# Mutational analysis of a minibinder against a Chitinophaga MmcQ/YjbR family protein

Target, an MmcQ/YjbR family DNA-binding protein from Chitinophaga: MSLPEVQEVAHWGNPAFRTKRKIFVTLREKELQANFGFTPEEQAAFCGADSKSFVPVEGGWGRQGWTTVNLEKISEKMLVNALQSAWYNAAPPKLQAAFREKLE

Starting minibinder, 87 residues: QSAGFSRRNARETFLRILRKALEESLEGPDITFLRRDVLRFLRERGASDREVAEALAVIILIASTEEGRRALYELYRRYARARARAR

In silico complex, binder last:
């Protein structure tokens, strides 16, 4: 895997992508879906912005922010937005701090 | 316009887009910082969960275009600099 600062692992038989801290997205190839580790605020925002593409996961995981994305409906730019948000939540604290400093 | 997923290309397409998203984030600040600072700012002023979600959804919609992302990024840079100087 040549993804910067991200590693692919198996999670319940599906491809999953993690930082050193945690998994932030899993892929369900057959269903054309992916599950994203959002905060509850991000979940509400993405679902409100694009309700066709974003649906909360059922149960406790959904209440914590995990959200299913319909890969057949989502635009590439929106998917980039979602991946960046989920990745940032899982990014090591040093990387999070470095990004804030670049804002000047 | 969809991202072009099918069952035959799902993994390859996902990895391409994931790599693009990561490279953009690692090369420089993105608008994720704007969303988080707006959330903090609104909550400090008593905004409800609904009000926060509505503000973030608007930012997400604007950021779904190249022009919108550039505009948000430039506006946020100016705001962040002004706030830093005011300290």
């Amino acid at each position: 895997m040549s993804l910067p600062e991200v590693q692919e692992v198996a999670h319940w038989g599906n491809p999953a992508f993690r930082t050193k801290r945690k998994i932030f997205v899993t892929l369900r190839e057959k269903e054309l879906q992916a599950n994203f580790g959002f905060t509850p605020e991000e979940q509400a925002a993405f679902c409100g912005a694009d309700s066709k593409s974003f649906v909360p996961v059922e149960g406790g995981w959904g209440r914590q922010g995990w959200t299913t994305v319909n890969l057949e409906k989502i635009s590439e730019k929106m998917l980039v937005n979602a991946l960046q948000s989920a990745w940032y939540n899982a990014a090591p604290p040093k990387l999070q701090a470095a990004f804030r400093e670049k804002l000047e | 316009q969809s991202a072009g997923f099918s069952r035959r290309n799902a993994r390859e397409t996902f990895l391409r887009i994931l790599r693009k998203a990561l490279e953009e984030s690692l090369e420089g600040p993105d608008i994720t910082f704007l969303r988080r600072d707006v959330l903090r700012f609104l909550r400090e002023r008593g905004a409800s969960d609904r009000e926060v979600a509505e503000a973030l959804a608007v930012i997400i919609l604007i950021a779904s275009t190249e022009e919108g992302r550039r505009a948000l990024y430039e506006l946020y840079r100016r705001y962040a600099r002004a706030r830093a100087r005011a300290r």

The site combined a hydrophobic strand surface of the target (F17, F24, V25, L27) with neighboring helices bearing L79, L83, Y88 and F99. The binder's long first helix ran across these elements, its second helix lay against target A45, F46 and A49, and its third reached target N81, Q84 and L103.

All structures and binding outcomes below are computed predictions, and none was tested experimentally. Each mutant was compared with the baseline, the best design up to that point, and mutations always refer to the binder.

## 1. T32I

In this binder, T32I was not predicted to alter binding. In helix 1, threonine had rested on target Y88, whereas isoleucine leaned on target Q84. One contact replaced another, and the starting design remained the baseline.

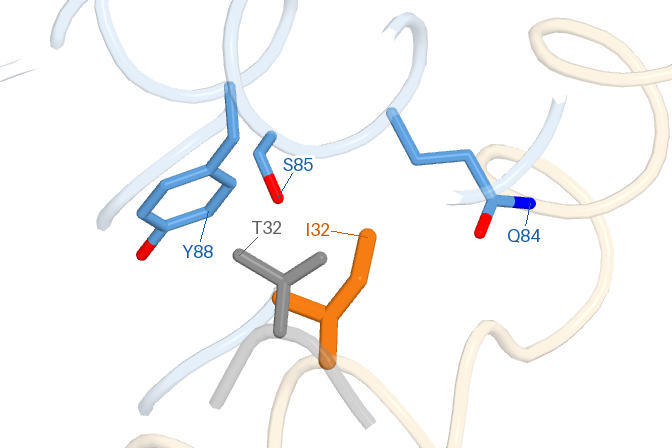
T32I, with the old side chain in gray, the new one in orange and target Q84, S85 and Y88 in blue. Here and below, any dashes link polar atoms that lie close in one sampled model; the text goes by what most predictions agree on, which may be fewer bonds.

## 2. R35N

Predicted affinity after R35N stood about level with that of the baseline. The helix 1 arginine had formed a hydrogen bond with target S85, which the shorter asparagine scarcely reached. That bond seemed dispensable, or was offset by new contacts of binder D30 and T32 with target Q84.

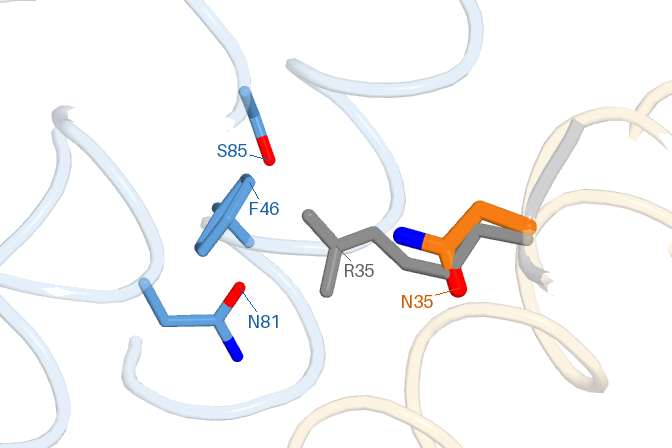
R35N beside target F46, N81 and S85.

## 3. R40D

The computed effect of R40D on binding was neutral. The helix 1 arginine had placed a positive charge near target R100. Aspartate removed this potential repulsion but only grazed R100, forming no salt bridge, while binder D49 came near the like-charged target E41.

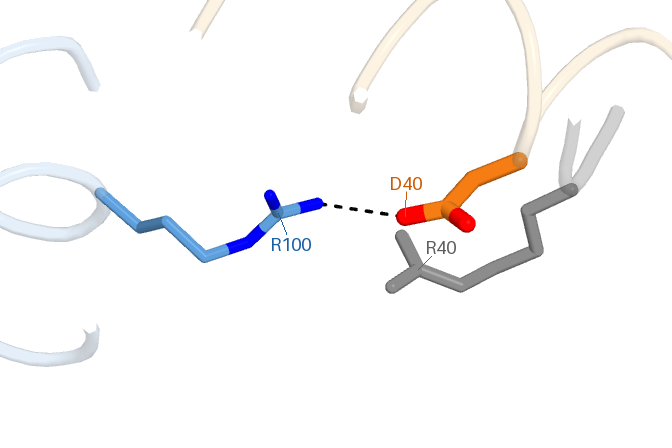
R40D beside target R100.

## 4. L18W/R19V

Binding was modelled for L18W/R19V, which hurt it severely. In helix 1, L18 had nestled among target L3, F17, F24 and L83, and R19 had touched target L3. The mutant could not be placed reliably on the target. Tryptophan may have been too bulky for the leucine's pocket, but neither mutation was tested alone.

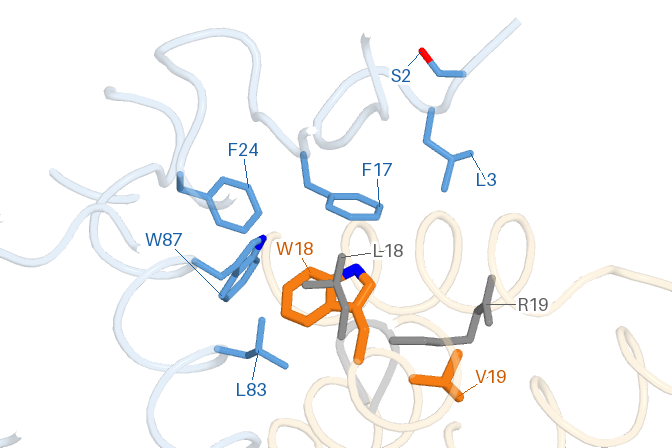
L18W/R19V with target L3, F17, F24, L83 and W87.

## 5. R7M/F14Y

The R7M/F14Y mutant looked like a far worse binder than the baseline in the prediction. Loop residue R7 had donated a hydrogen bond to the backbone of target K30 and touched target L32. In helix 1, F14 had lain against target F17, V25, L27 and L83. No dependable binding mode emerged. Methionine cannot make arginine's hydrogen bond, and tyrosine adds a hydroxyl at a nonpolar site, so either could have contributed.

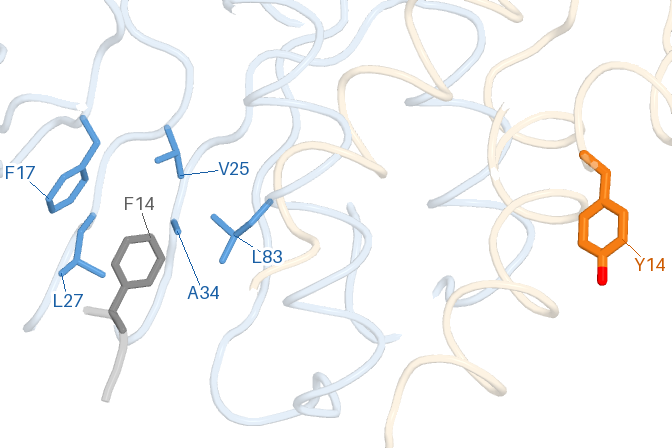
F14Y laid onto the earlier design's pose, with target F17, V25, L27 and L83.

## 6. F33W

In this binder, F33W left predicted binding essentially unchanged. The helix 1 phenylalanine had contacted target Y88, F99, R100 and L103, of which tryptophan kept only L103. The contacts did not explain why this loss was tolerated.

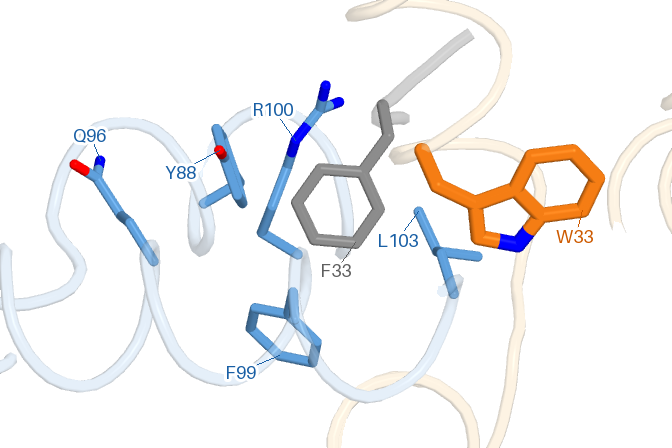
F33W among target Y88, Q96, F99, R100 and L103.

## 7. F14V/T32R

Computed affinity after F14V/T32R stood far below that of the baseline. Valine kept target F17 and L27 but lost V25 and L83, while arginine extended the reach of position 32 from target Y88 to Q84 and S85 as well. An underfilled pocket at position 14 was a plausible cause, although a cost from the arginine could not be excluded.

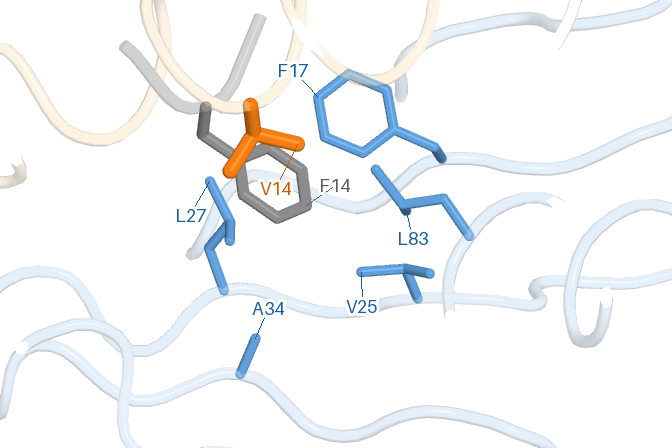
F14V among target F17, V25, L27, A34 and L83.

## 8. E24M

The effect of E24M on predicted binding was neutral. The helix 1 glutamate had only skimmed target V80 and Q84. Methionine settled against V80, and binder R35 gained a hydrogen bond to target N81, but these additions apparently counted for little.

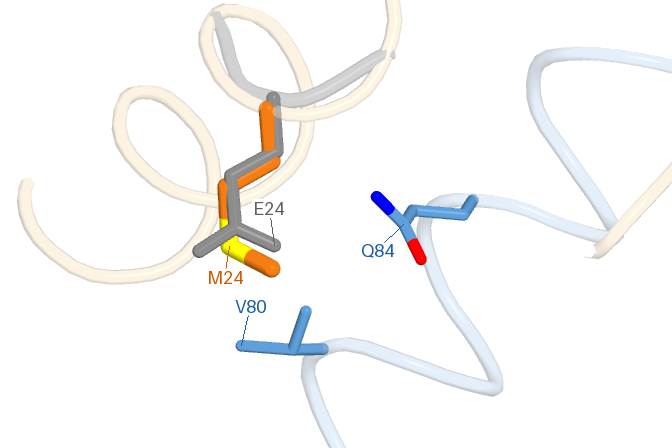
E24M beside target V80 and Q84.

## 9. R77V

Binding was computed for R77V, which neither helped nor hurt appreciably. This helix 3 position made only glancing contact with target L103 as either residue, which suggested that it lay too far out to matter much.

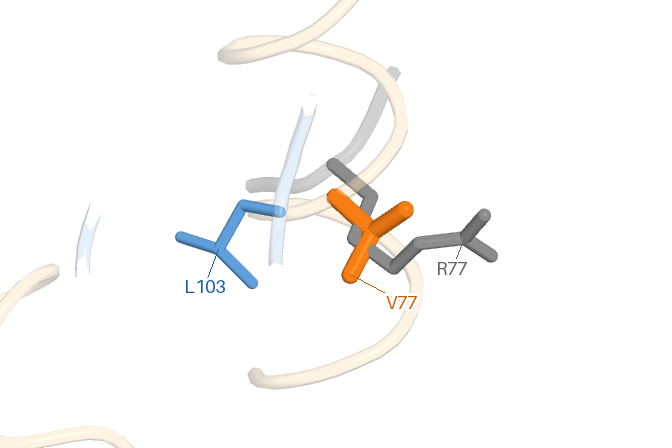
R77V beside target L103.

## 10. A3G/F14H

The modelled A3G/F14H mutant looked like a much worse binder than the baseline. Loop residue A3 had paired its backbone with that of target I74 and touched target E76, while F14 had filled the nonpolar pocket by target F17 and L83. The mutant's placement was uncertain. Polar histidine probably suited that pocket poorly, though glycine may also have loosened the loop.

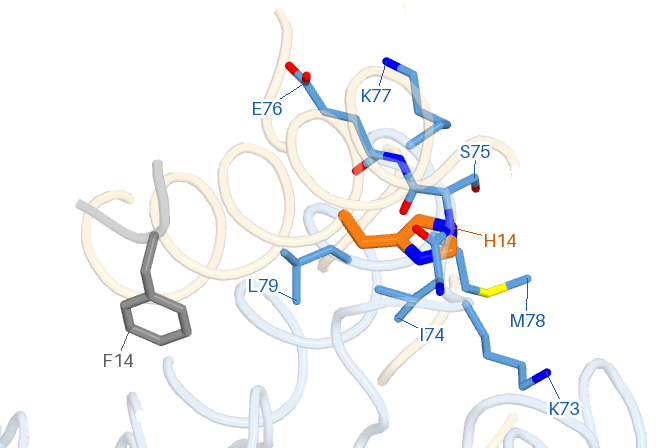
The mutant carrying F14H laid onto the earlier design's pose, with target K73 through L79.

## 11. A21Y/L39N

In this binder, A21Y/L39N did not noticeably alter computed binding. Both positions lay in helix 1. Tyrosine kept the alanine's neighbors, target V80, L83 and Q84, and added W87, but the backbone hydrogen bond to Q84 was absent. Asparagine largely gave up the leucine's contact with target E41. Position 21 evidently had room for a ring, though gains and losses may have cancelled.

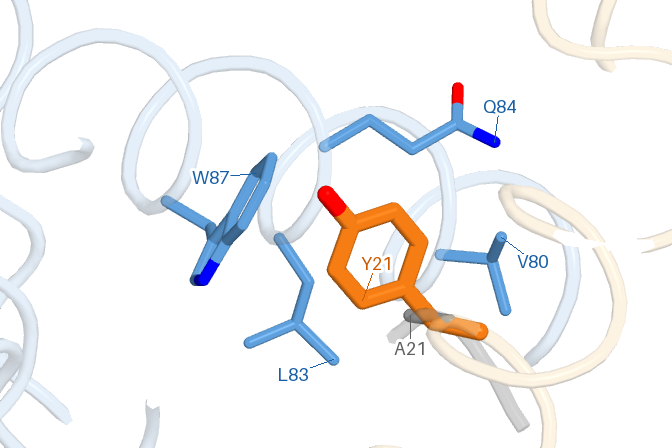
A21Y among target V80, L83, Q84 and W87.

## 12. A10T/L26F

Expected affinity after A10T/L26F stood roughly level with that of the baseline. In helix 1, threonine added target L27 and L32 to the alanine's contact with E29. Phenylalanine kept target P4 and the backbone hydrogen bond to K102, exchanging F99 for W87 and L95. The broader packing brought no evident benefit.

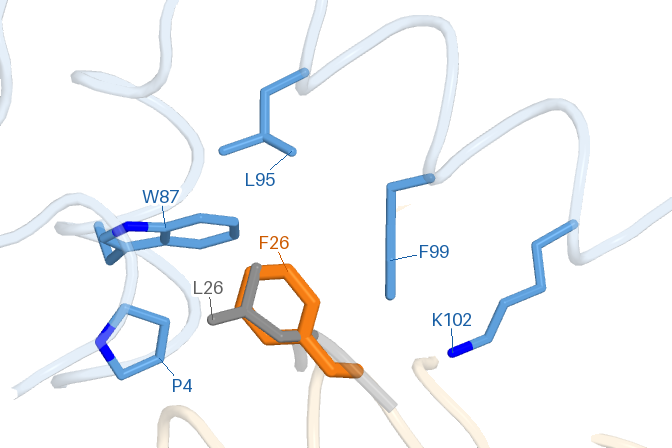
L26F with target P4, W87, L95, F99 and K102.

## 13. L26E

The predicted effect of L26E on binding was favorable. Leucine had contacted target P4 and F99, with a backbone hydrogen bond to K102, whereas glutamate lay against target M1. These contacts did not account for the gain, although an acidic residue might suit a position near the lysine. L26E was carried into the baseline.

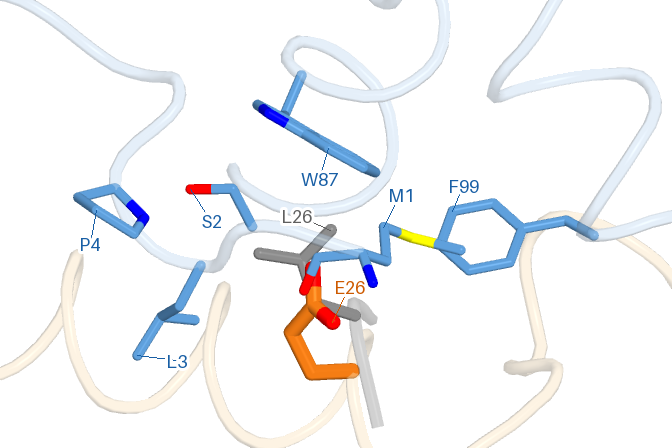
L26E with target M1 through P4, W87 and F99.

## 14. R36L

Binding was modelled for R36L, which made little difference to the new baseline. The helix 1 arginine had formed a salt bridge with target E42 and a hydrogen bond with N89 while lying on Y88. Leucine kept only Y88. Binder R35 took over the bridge to E42, which may have cushioned the loss.

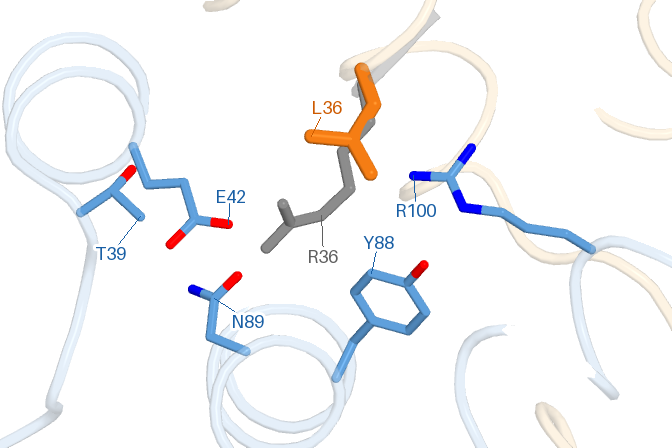
R36L with target E42, Y88, N89 and R100.

## 15. T32I

On the L26E background, the T32I mutant looked like a better predicted binder than the baseline. Isoleucine now kept the threonine's contact with target Y88 and added Q84. Binder R35 gained hydrogen bonds to target N81, although binder R43 lost its salt bridge to target E41. Since the same mutation had been neutral in mutant 1, the value of its extra nonpolar surface appeared to depend on context. The baseline became L26E/T32I.

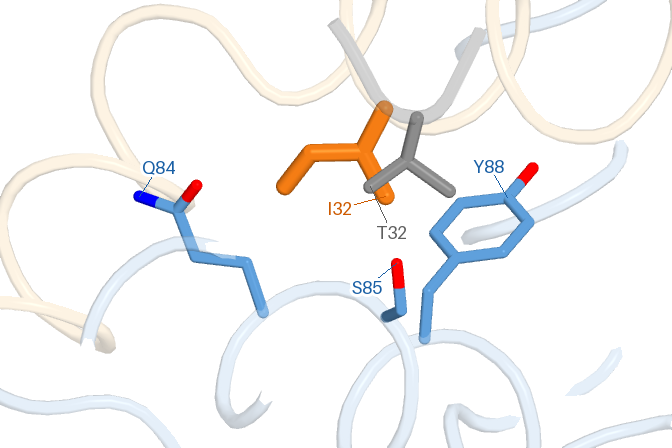
T32I beside target Q84, S85 and Y88.

## 16. E26M/I32N

In this binder, E26M/I32N sharply reduced predicted binding. Position 26 moved from target L3 to F99 and regained the backbone hydrogen bond to K102. Asparagine still touched target Y88 but replaced the packing against Q84 with a hydrogen bond to its backbone. Both previously favored side chains were removed at once, so their shares of the loss could not be separated.

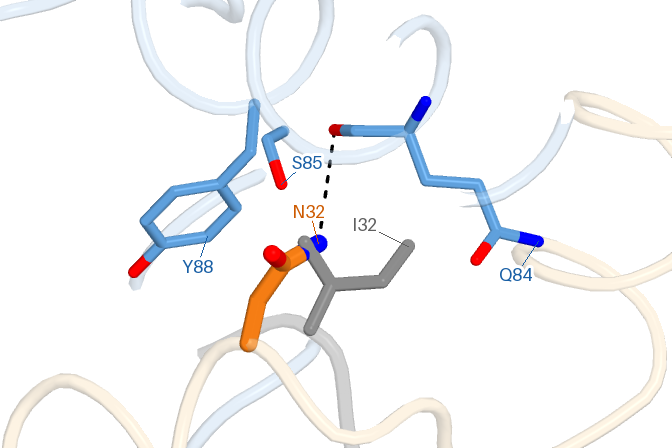
I32N beside target Q84, S85 and Y88.

## 17. P29A/A53M

Modelled affinity after P29A/A53M stood above that of the baseline. Position 29 touched target F99 as either residue, while in helix 2 methionine traded the alanine's contacts with target A45, G48 and A49 for A44. Removing a proline may have regularized helix 1, or methionine may have fitted the target helix better, but neither change was isolated. Both were carried forward.

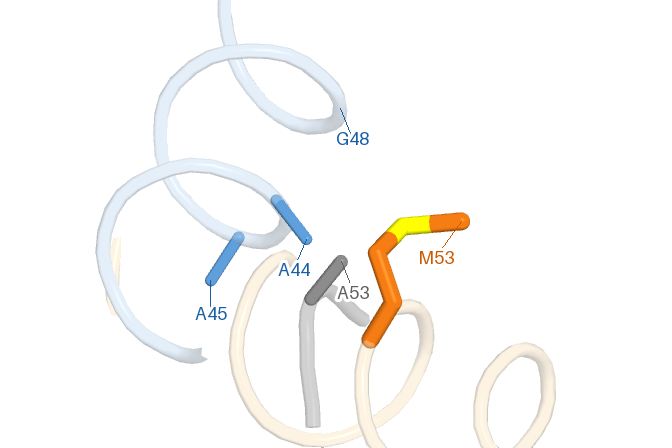
A53M, with the old binder laid onto the new pose, beside target A44, A45 and G48.

## 18. R11A

The computed effect of R11A on binding was neutral. The helix 1 arginine had formed a salt bridge with target E8, whereas alanine merely brushed target L27 and E29. The bridge appeared expendable, perhaps because other contacts rearranged, including a new salt bridge from binder E24 to target K77.

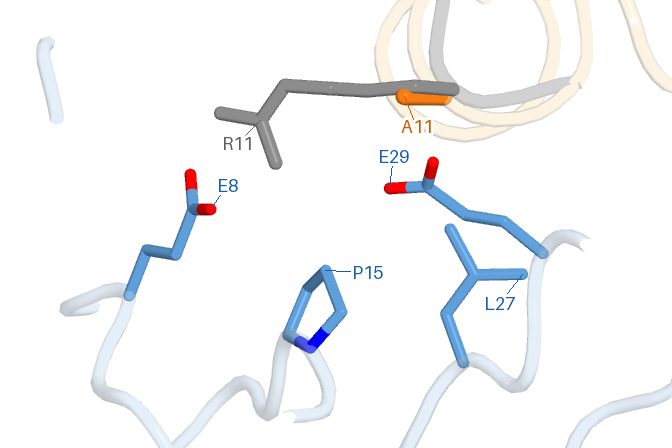
R11A with target E8, P15, L27 and E29.

## 19. F14G

Binding was predicted for F14G, which hurt it greatly. Glycine removed the ring that had engaged target F17, V25, L27 and L83, and no trustworthy complex was obtained. This single mutation showed that position 14 mattered on its own, probably through an emptied pocket and possibly also a less stable helix.

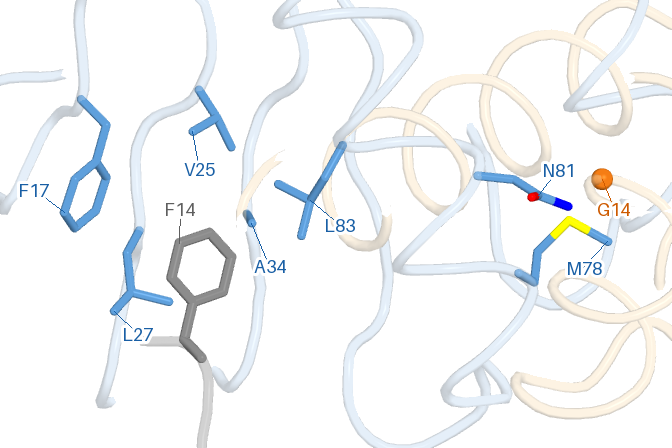
F14G laid onto the earlier design's pose, with target F17, V25, L27 and L83.

## Final design and target preferences

The best design carried L26E/P29A/T32I/A53M and was predicted to bind far better than the start, with a confidently modelled interface.

Final sequence: QSAGFSRRNARETFLRILRKALEESEEGADIIFLRRDVLRFLRERGASDREVMEALAVIILIASTEEGRRALYELYRRYARARARAR

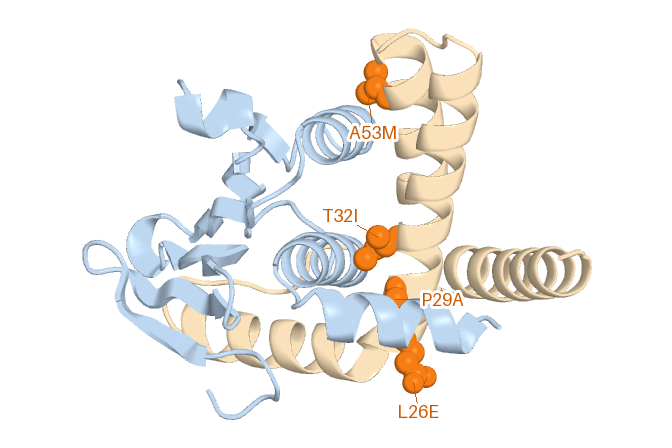
The final complex, with the target in pale blue, the binder in pale orange and the side chains that differ from the start as orange spheres.

The predictions favored a long helix anchored by nonpolar side chains on the surface around target F17 and L83. Phenylalanine at binder position 14 was the clearest preference, since every mutant with a smaller or more polar residue there fared far worse, although only glycine was tested alone. Leucine at position 18 shared this surface and seemed worth keeping, on the evidence of one double mutant.

Farther along the helix, the models favored glutamate at position 26, which in the final complex touched target F99 and formed a salt bridge with K102. With it present, they preferred hydrophobic isoleucine at position 32 against target Y88. Alanine at 29 and methionine at 53 were favored as a pair. Binder arginines 11, 35, 36, 40 and 77 could each be replaced with little predicted effect, and bulkier or more hydrophobic residues at 21, 24 and 33 brought no evident gain. The predictions argued chiefly against shrinking F14 or making it polar, against L18W together with R19V, and against giving up both E26 and I32.